# Nanobody mutations against an HK97-gp10 family protein

The target was an HK97-gp10 family putative phage morphogenesis protein from Anaerotignum faecicola.

Target sequence: MAKLTFTGLDGYIAQLEKLRQSADGITKKALYEGAGVTADEIRSAVEALPTDNDRSAGHYLKGITDEQKAALAKGLGVAPFQSEGDRIDTLVGFTGYSDIQTPKYPQGQPLALIARIAESGTSFSQKTPFVRKALKTAKPKAEAEMKKVFETEIKRTMKG

Starting nanobody, numbered sequentially: QVQLVESGGGLVQAGGSLRLSCAASGIHFILADMAWYRQDPGKQRALVARITLFSSTNYDDSVKGRFTISRDNAKNTVHLQMNSLKPEDTAVYYCNAYVPILDENYWGQGTQVTVSS

Computed backbone of the complex, before any changes:
């Protein structure tokens, strides 16, 4: 699970309050769009994951299987937002189980396990820190999208 | 614009199975709780099954063990696998998307499920 924290919204909220507008609805819309952009970046990072289906003995794995990658793409989730003062947090991650049955996981491999194998690697596999990279790429895009929502809604309110 | 499009309804004999599908567009699907509701004539819609944005599930007691809700966040779809169907399962089934951060609900057009004796 990765924690997403959005800060820096207080200036826009103060501006809306000075205009005697409810900031709550606009803030929620901005967070919705920012989280959507962030989830899109993580989904793109999953799609870009290297795969390696060769399970022959002695082979060093360059990635997870194609089936494991598809399971991650299917199972990406975002937790409900929590707010504390001028901070708003959420968790992004992979919960639940894939349909990929193995002797150790006859009910299906956990998605969190597959994501950890890809992110951190193992003694027998290459790491690809796709979540960390995706979050780094997503932050400025999400902030730009949230800024756009605030500016659009403030402008609309002043005209109407 | 938000669209929820149901498919997979129809007529089936008791004991049979159907798989309902709902395709979502115009929302960030990954941020929505998805659900199936049913509506009987003259009654309010009633929850059948829900799957949260983090894939937690909840079922009405009358369908536990027979129905399974699932979601595919890569395809923006939610499904209801309906097994061991009974005549009392006959209803219009609606796809619902609830976006918790917005506190907004969206609804599909409904799909008829008819279970004959």

All structures and outcomes here are computed predictions, not laboratory measurements.

## L31I + F54Y + L102I

In the starting design, the first reference, binder L31 (CDR1) lay against target Y32, A35 and V78, F54 (CDR2) against V78 and A79, and L102 (CDR3) against K28, K29 and Y32. The modelled interaction became much weaker. The mutant could not be placed reliably on the target, so no contacts explained the loss.

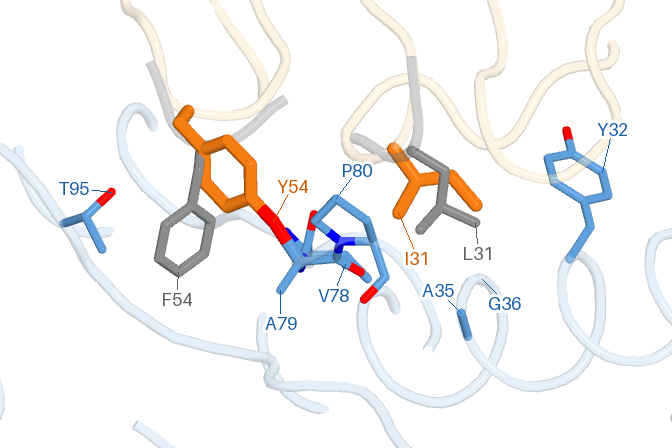
F54Y and L31I near target Y32, A35, V78 and A79, with old side chains gray, new ones orange and target residues blue. Dashes in these pictures mark polar contacts in a single prediction; the discussion ignores those that don't recur across predictions.

## I101W + L102E

In CDR3, binder I101 touched target K28, L31, Y32 and F81, while L102 touched K28, K29 and Y32. Changing both greatly weakened the modelled interaction. The binding geometry became uncertain. Tryptophan may have been too bulky, or glutamate, despite the nearby lysines, a poor substitute for nonpolar packing.

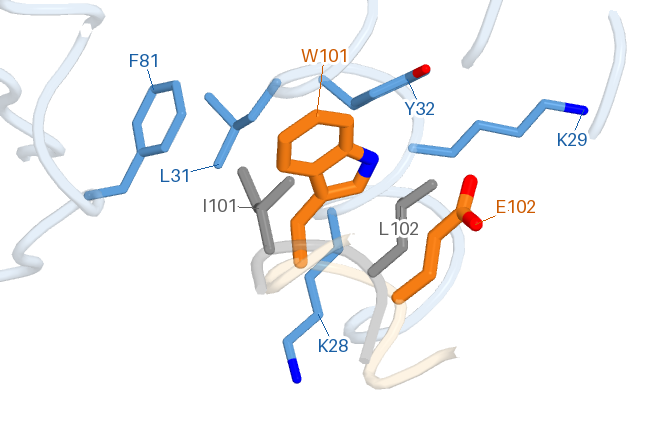
I101W and L102E overlaid on the reference pose, with target K28, K29, L31, Y32 and F81.

## I27V + I30L

In CDR1, binder I27 only grazed target Y32, whereas I30 rested on A39, L76, G77 and V78. The modelled interaction grew stronger, and this mutant became the reference. V27 still grazed Y32, and L30 kept only A39 and L76. Binder framework residue N73 gained packing against target K74 and a hydrogen bond to its backbone, so a small shift in position may have helped.

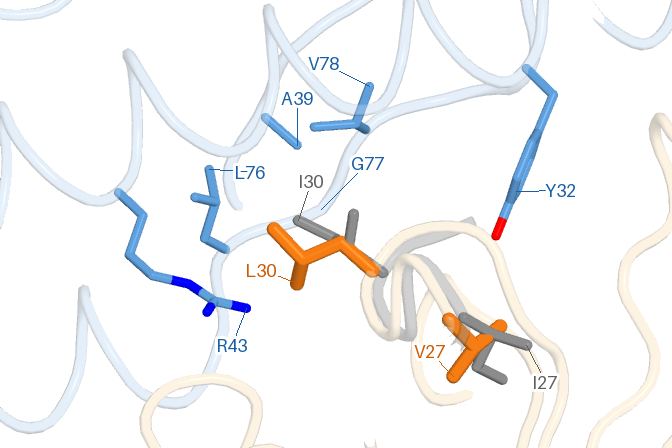
I30L and I27V with target Y32, A39, L76, G77 and V78.

## L30I + L31Y + F54V

Binder L30 contacted target A39 and L76, binder L31 contacted Y32, A35 and V78, and F54 lay along G77, V78 and A79. The mutations strengthened the modelled interaction and were carried forward.

Binder Y31 kept the leucine's contacts, extended to target F81 and T90, and hydrogen-bonded to T90. I30 recovered G77 and V78, and V54 touched P80 instead of the phenylalanine's partners. Binder N73 lost its recent gains at target K74, and binder N76 lost a hydrogen bond to R43. Tyrosine plausibly suited this site between helix and strands, offering a ring for packing and a hydroxyl for threonine, although its effect was not isolated.

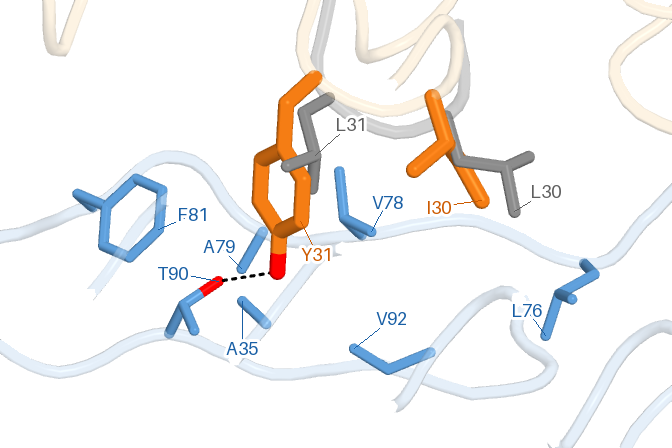
L31Y and L30I with target A35, L76, V78, F81 and T90.

## Y31L + I101F

Binder Y31 packed against target Y32, A35, V78, F81 and T90 and hydrogen-bonded to T90; I101 touched K28, Y32 and F81. A much weaker modelled interaction resulted. Binder L31 fell short of F81 and T90, while F101 contacted target L31, Y32, A35 and F81. Binder N73 and N76 gained hydrogen bonds to target R43, but these apparently could not make up for the tyrosine.

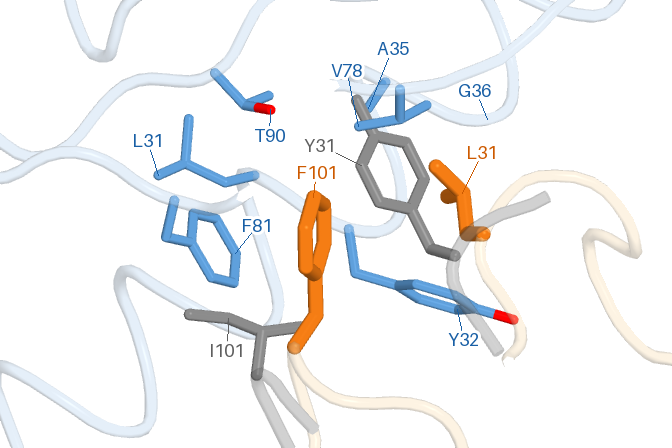
Y31L and I101F with target L31, Y32, A35, F81 and T90.

## H28Q + Y31F + L53N

Binder H28 (CDR1) lay on target Y32, E33 and G36, hydrogen-bonding to E33 and, through backbone, to Y32. Y31 bonded to target T90, and L53 (CDR2) touched V78 and P80. The modelled interaction weakened sharply, and no dependable pose emerged. Phenylalanine lacks the hydroxyl for T90, but losing the histidine ring or the nonpolar leucine could also have mattered.

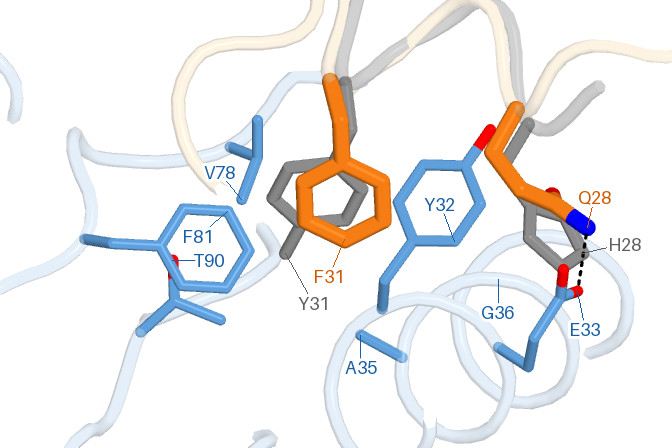
Y31F and H28Q with target Y32, E33, G36, F81 and T90.

## Y31F + V99W + I101V

Binder Y31 reached target F81 and T90, while in CDR3, V99 touched Y32 and I101 touched K28, Y32 and F81. This mutant's modelled interaction was far weaker. Its placement was unreliable. Besides the missing hydroxyl, crowding by tryptophan or reduced packing by the shorter valine may have contributed.

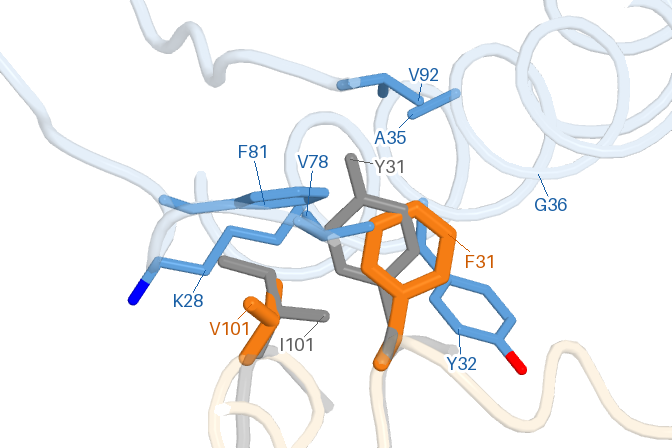
Y31F and I101V with target K28, Y32, A35, V78 and F81.

## Y31V + L102S

Binder Y31 spanned the surface from target Y32 to T90, and L102 rested on K29 and Y32. With both replaced, the modelled interaction became much weaker. No convincing complex was predicted. Both substitutes were smaller and probably left less nonpolar surface against the target helix.

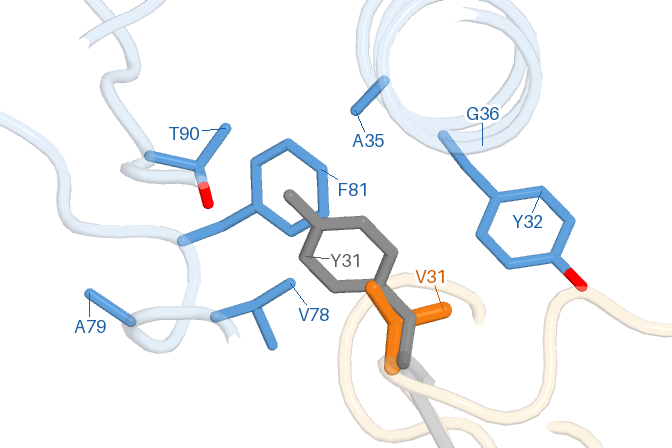
Y31V overlaid on the reference pose, with target Y32, A35, V78, F81 and T90.

## H28A + L53N

Binder H28 packed on the target helix and bonded to E33, while L53 covered V78 and P80. The pair left the modelled interaction far weaker, without a trustworthy pose. Alanine cannot form a side-chain hydrogen bond, and asparagine is a polar partner for valine and proline. Either could explain a loss that occurred with binder Y31 intact.

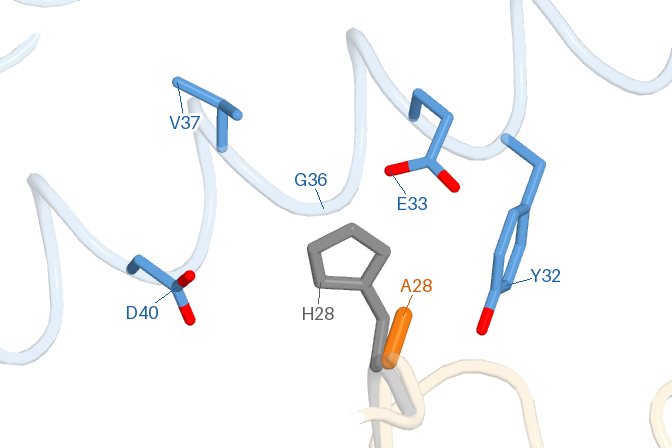
H28A overlaid on the reference pose, with target Y32, E33 and G36.

## I30V + Y31L

Binder I30 sat on target A39, L76, G77 and V78, beside Y31 with its hydrogen bond to T90. The modelled interaction was greatly weakened. V30 only brushed A39, R43, L76 and V78, and binder L31 retained just Y32 and A35. Shortening both side chains probably left this hydrophobic surface underfilled, despite a new backbone hydrogen bond between binder N73 and target R43.

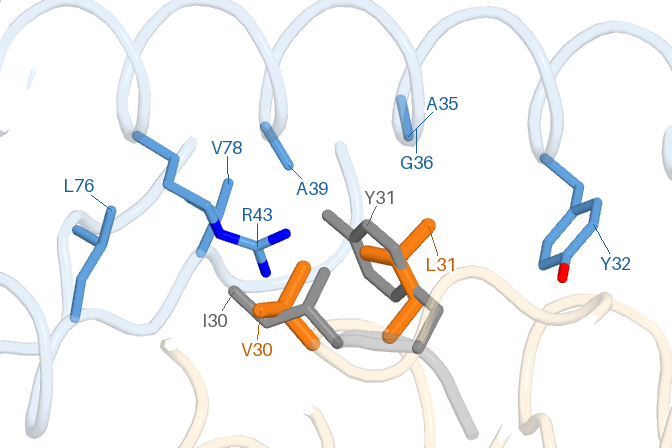
Y31L and I30V with target Y32, A35, A39, L76 and V78.

## I101M + L102S

Binder I101 contacted target K28, Y32 and F81, and L102 contacted K29 and Y32. These mutations made the modelled interaction much weaker. The pose was too uncertain to interpret. Methionine remained hydrophobic, so the small, polar serine was a plausible cause, but the two were not separated.

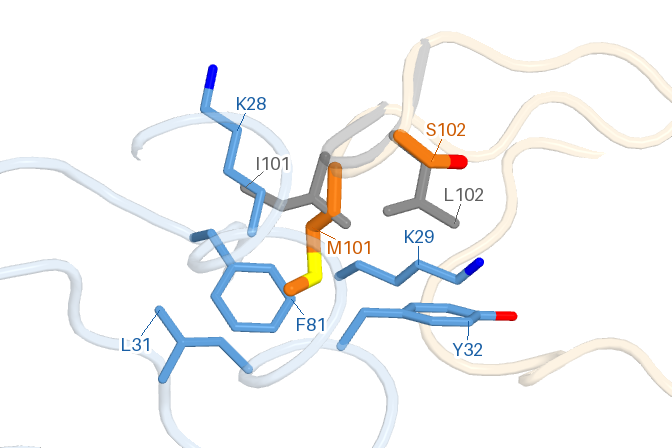
I101M and L102S overlaid on the reference pose, with target K28, K29, Y32 and F81.

## H28R + Y31N + L53I

Binder H28 and Y31 packed on target Y32 and bonded to E33 and T90, respectively, while L53 touched V78 and P80. The result was a far weaker modelled interaction, with no reliable binding geometry. Asparagine can form hydrogen bonds, but probably lacked the reach and packing surface of tyrosine.

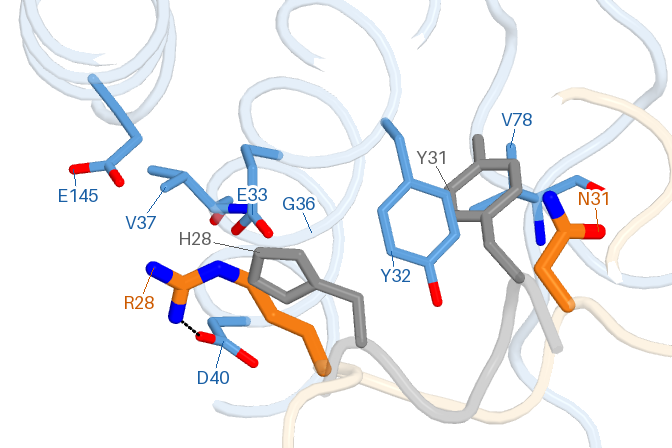
Y31N and H28R with target Y32, E33, G36, D40 and V78.

## L53N + I101F

Binder L53 rested on target V78 and P80, and I101 on K28, Y32 and F81. The modelled interaction got weaker. F101 kept the isoleucine's partners and added target L31, but N53 only skimmed V78. Binder I30 lost target A39, Y31 stopped packing on T90, and N73 lost its hydrogen bond to the target L76 backbone. Removing the leucine may have loosened the neighbouring contacts.

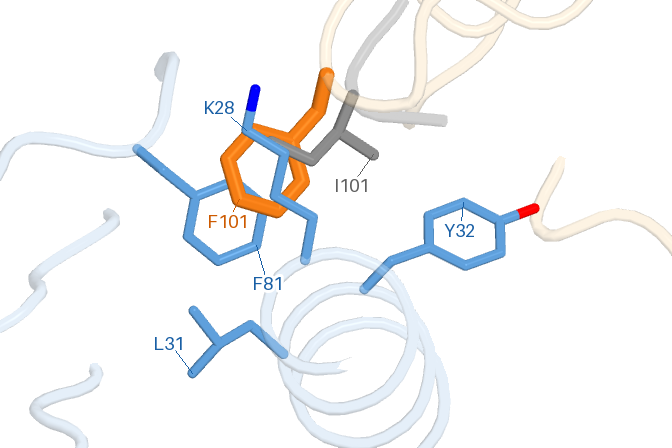
I101F with target K28, L31, Y32 and F81.

## I30F + I101F

Binder I30 contacted target A39, L76, G77 and V78, and I101 contacted K28, Y32 and F81. The modelled interaction became stronger, making this mutant the reference.

F30 kept the isoleucine's contacts and added target R43. F101 left Y32 and packed on target K28, L31, F81 and I88. Binder Y31 gained target G36, and binder N73 and N76 hydrogen-bonded to R43, although binder A74 lost target A73. The larger rings probably filled both hydrophobic patches more fully. I101F had earlier accompanied losses when paired with Y31L or L53N, suggesting that any benefit from it depended on the rest of the interface.

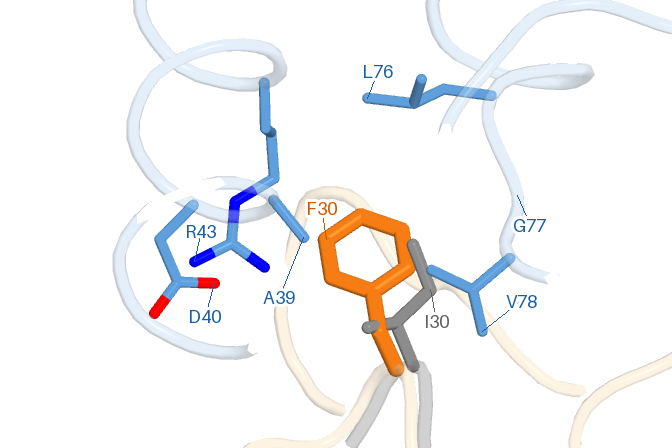
I30F with target A39, R43, L76, G77 and V78.

## H28F + Y31M

Binder H28 lay on target Y32, E33 and G36, and Y31 on Y32, A35, G36, V78, F81 and T90. The modelled interaction turned much weaker. The mutant had no credible pose. Neither new side chain could be expected to reproduce the hydrogen bonds to E33 and T90, suggesting that hydrophobic bulk was not enough.

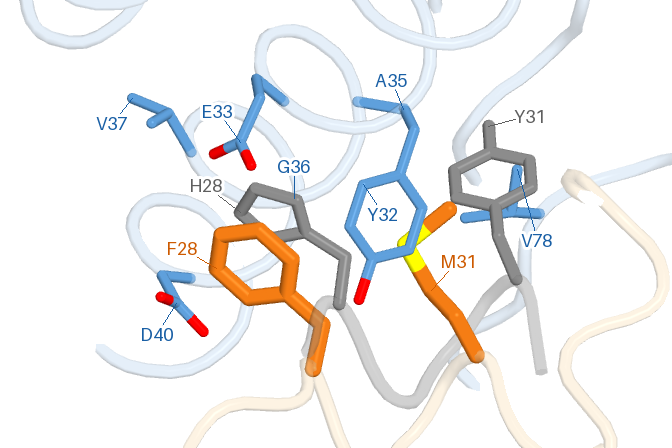
Y31M and H28F with target Y32, E33, A35, G36 and V78.

## H28R + F30I + Y31L

Binder H28 bonded to target E33, F30 covered A39, R43 and L76 through V78, and Y31 reached F81 and T90. Together the mutations weakened the modelled interaction substantially. R28 formed salt bridges with target E33 and D40, but I30 kept only A39 and L76, and binder L31 only Y32, A35 and V78. The new charge pairs apparently did not compensate for the lost aromatic packing and T90 hydrogen bond.

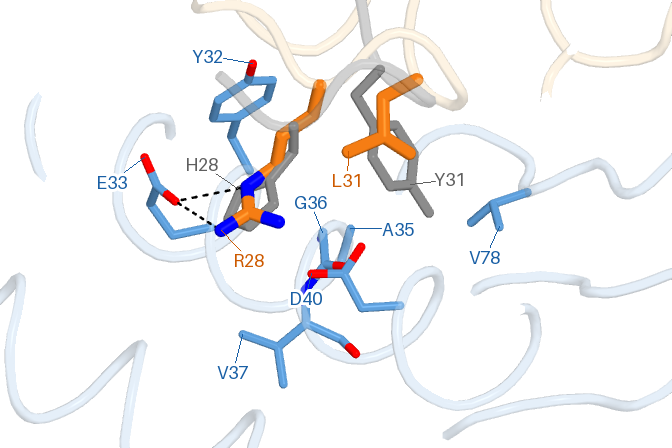
Y31L and H28R with target Y32, E33, A35, D40 and V78.

## Final design and target preferences

The best design was the I30F + I101F mutant, carrying I27V + I30F + L31Y + F54V + I101F relative to the start. Its modelled interaction was far stronger than the starting design's, and its interface was predicted with confidence.

Final sequence: QVQLVESGGGLVQAGGSLRLSCAASGVHFFYADMAWYRQDPGKQRALVARITLVSSTNYDDSVKGRFTISRDNAKNTVHLQMNSLKPEDTAVYYCNAYVPFLDENYWGQGTQVTVSS

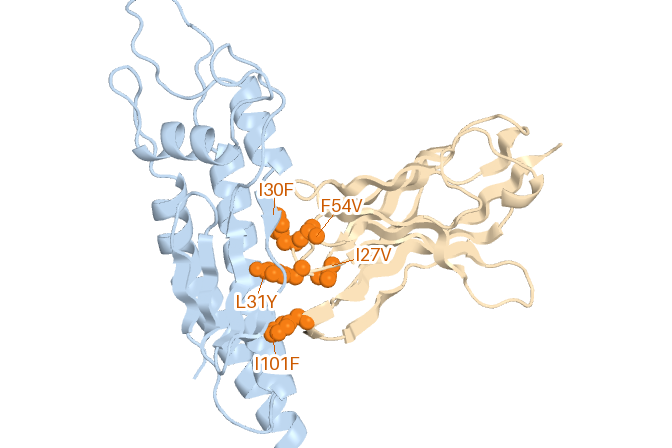
The final complex, with the target pale blue, the binder pale orange and side chains differing from the start as orange spheres.

The predictions favored hydrophobic coverage of the target helices from K28 to R43 and the adjacent strands, supported by well-placed hydrogen bonds. CDR1 carried much of this interface: H28 bonded to target E33, F30 covered the patch around A39 and L76, and Y31 packed near F81 while bonding to T90. Every mutant that replaced Y31 had a much weaker modelled interaction, though each also carried other mutations.

Elsewhere, the predictions favored nonpolar binder residues: L53 and V54 against target P80, V99 against Y32, F101 against L31, F81 and I88, and L102 along K28, K29 and Y32. Framework residues N73 and N76 supplied polar partners for target R43. Within the combinations tested, the predictions argued against replacing binder H28, Y31 or L102, shrinking position 30 to valine, making position 53 polar, or placing tryptophan at 99 or 101.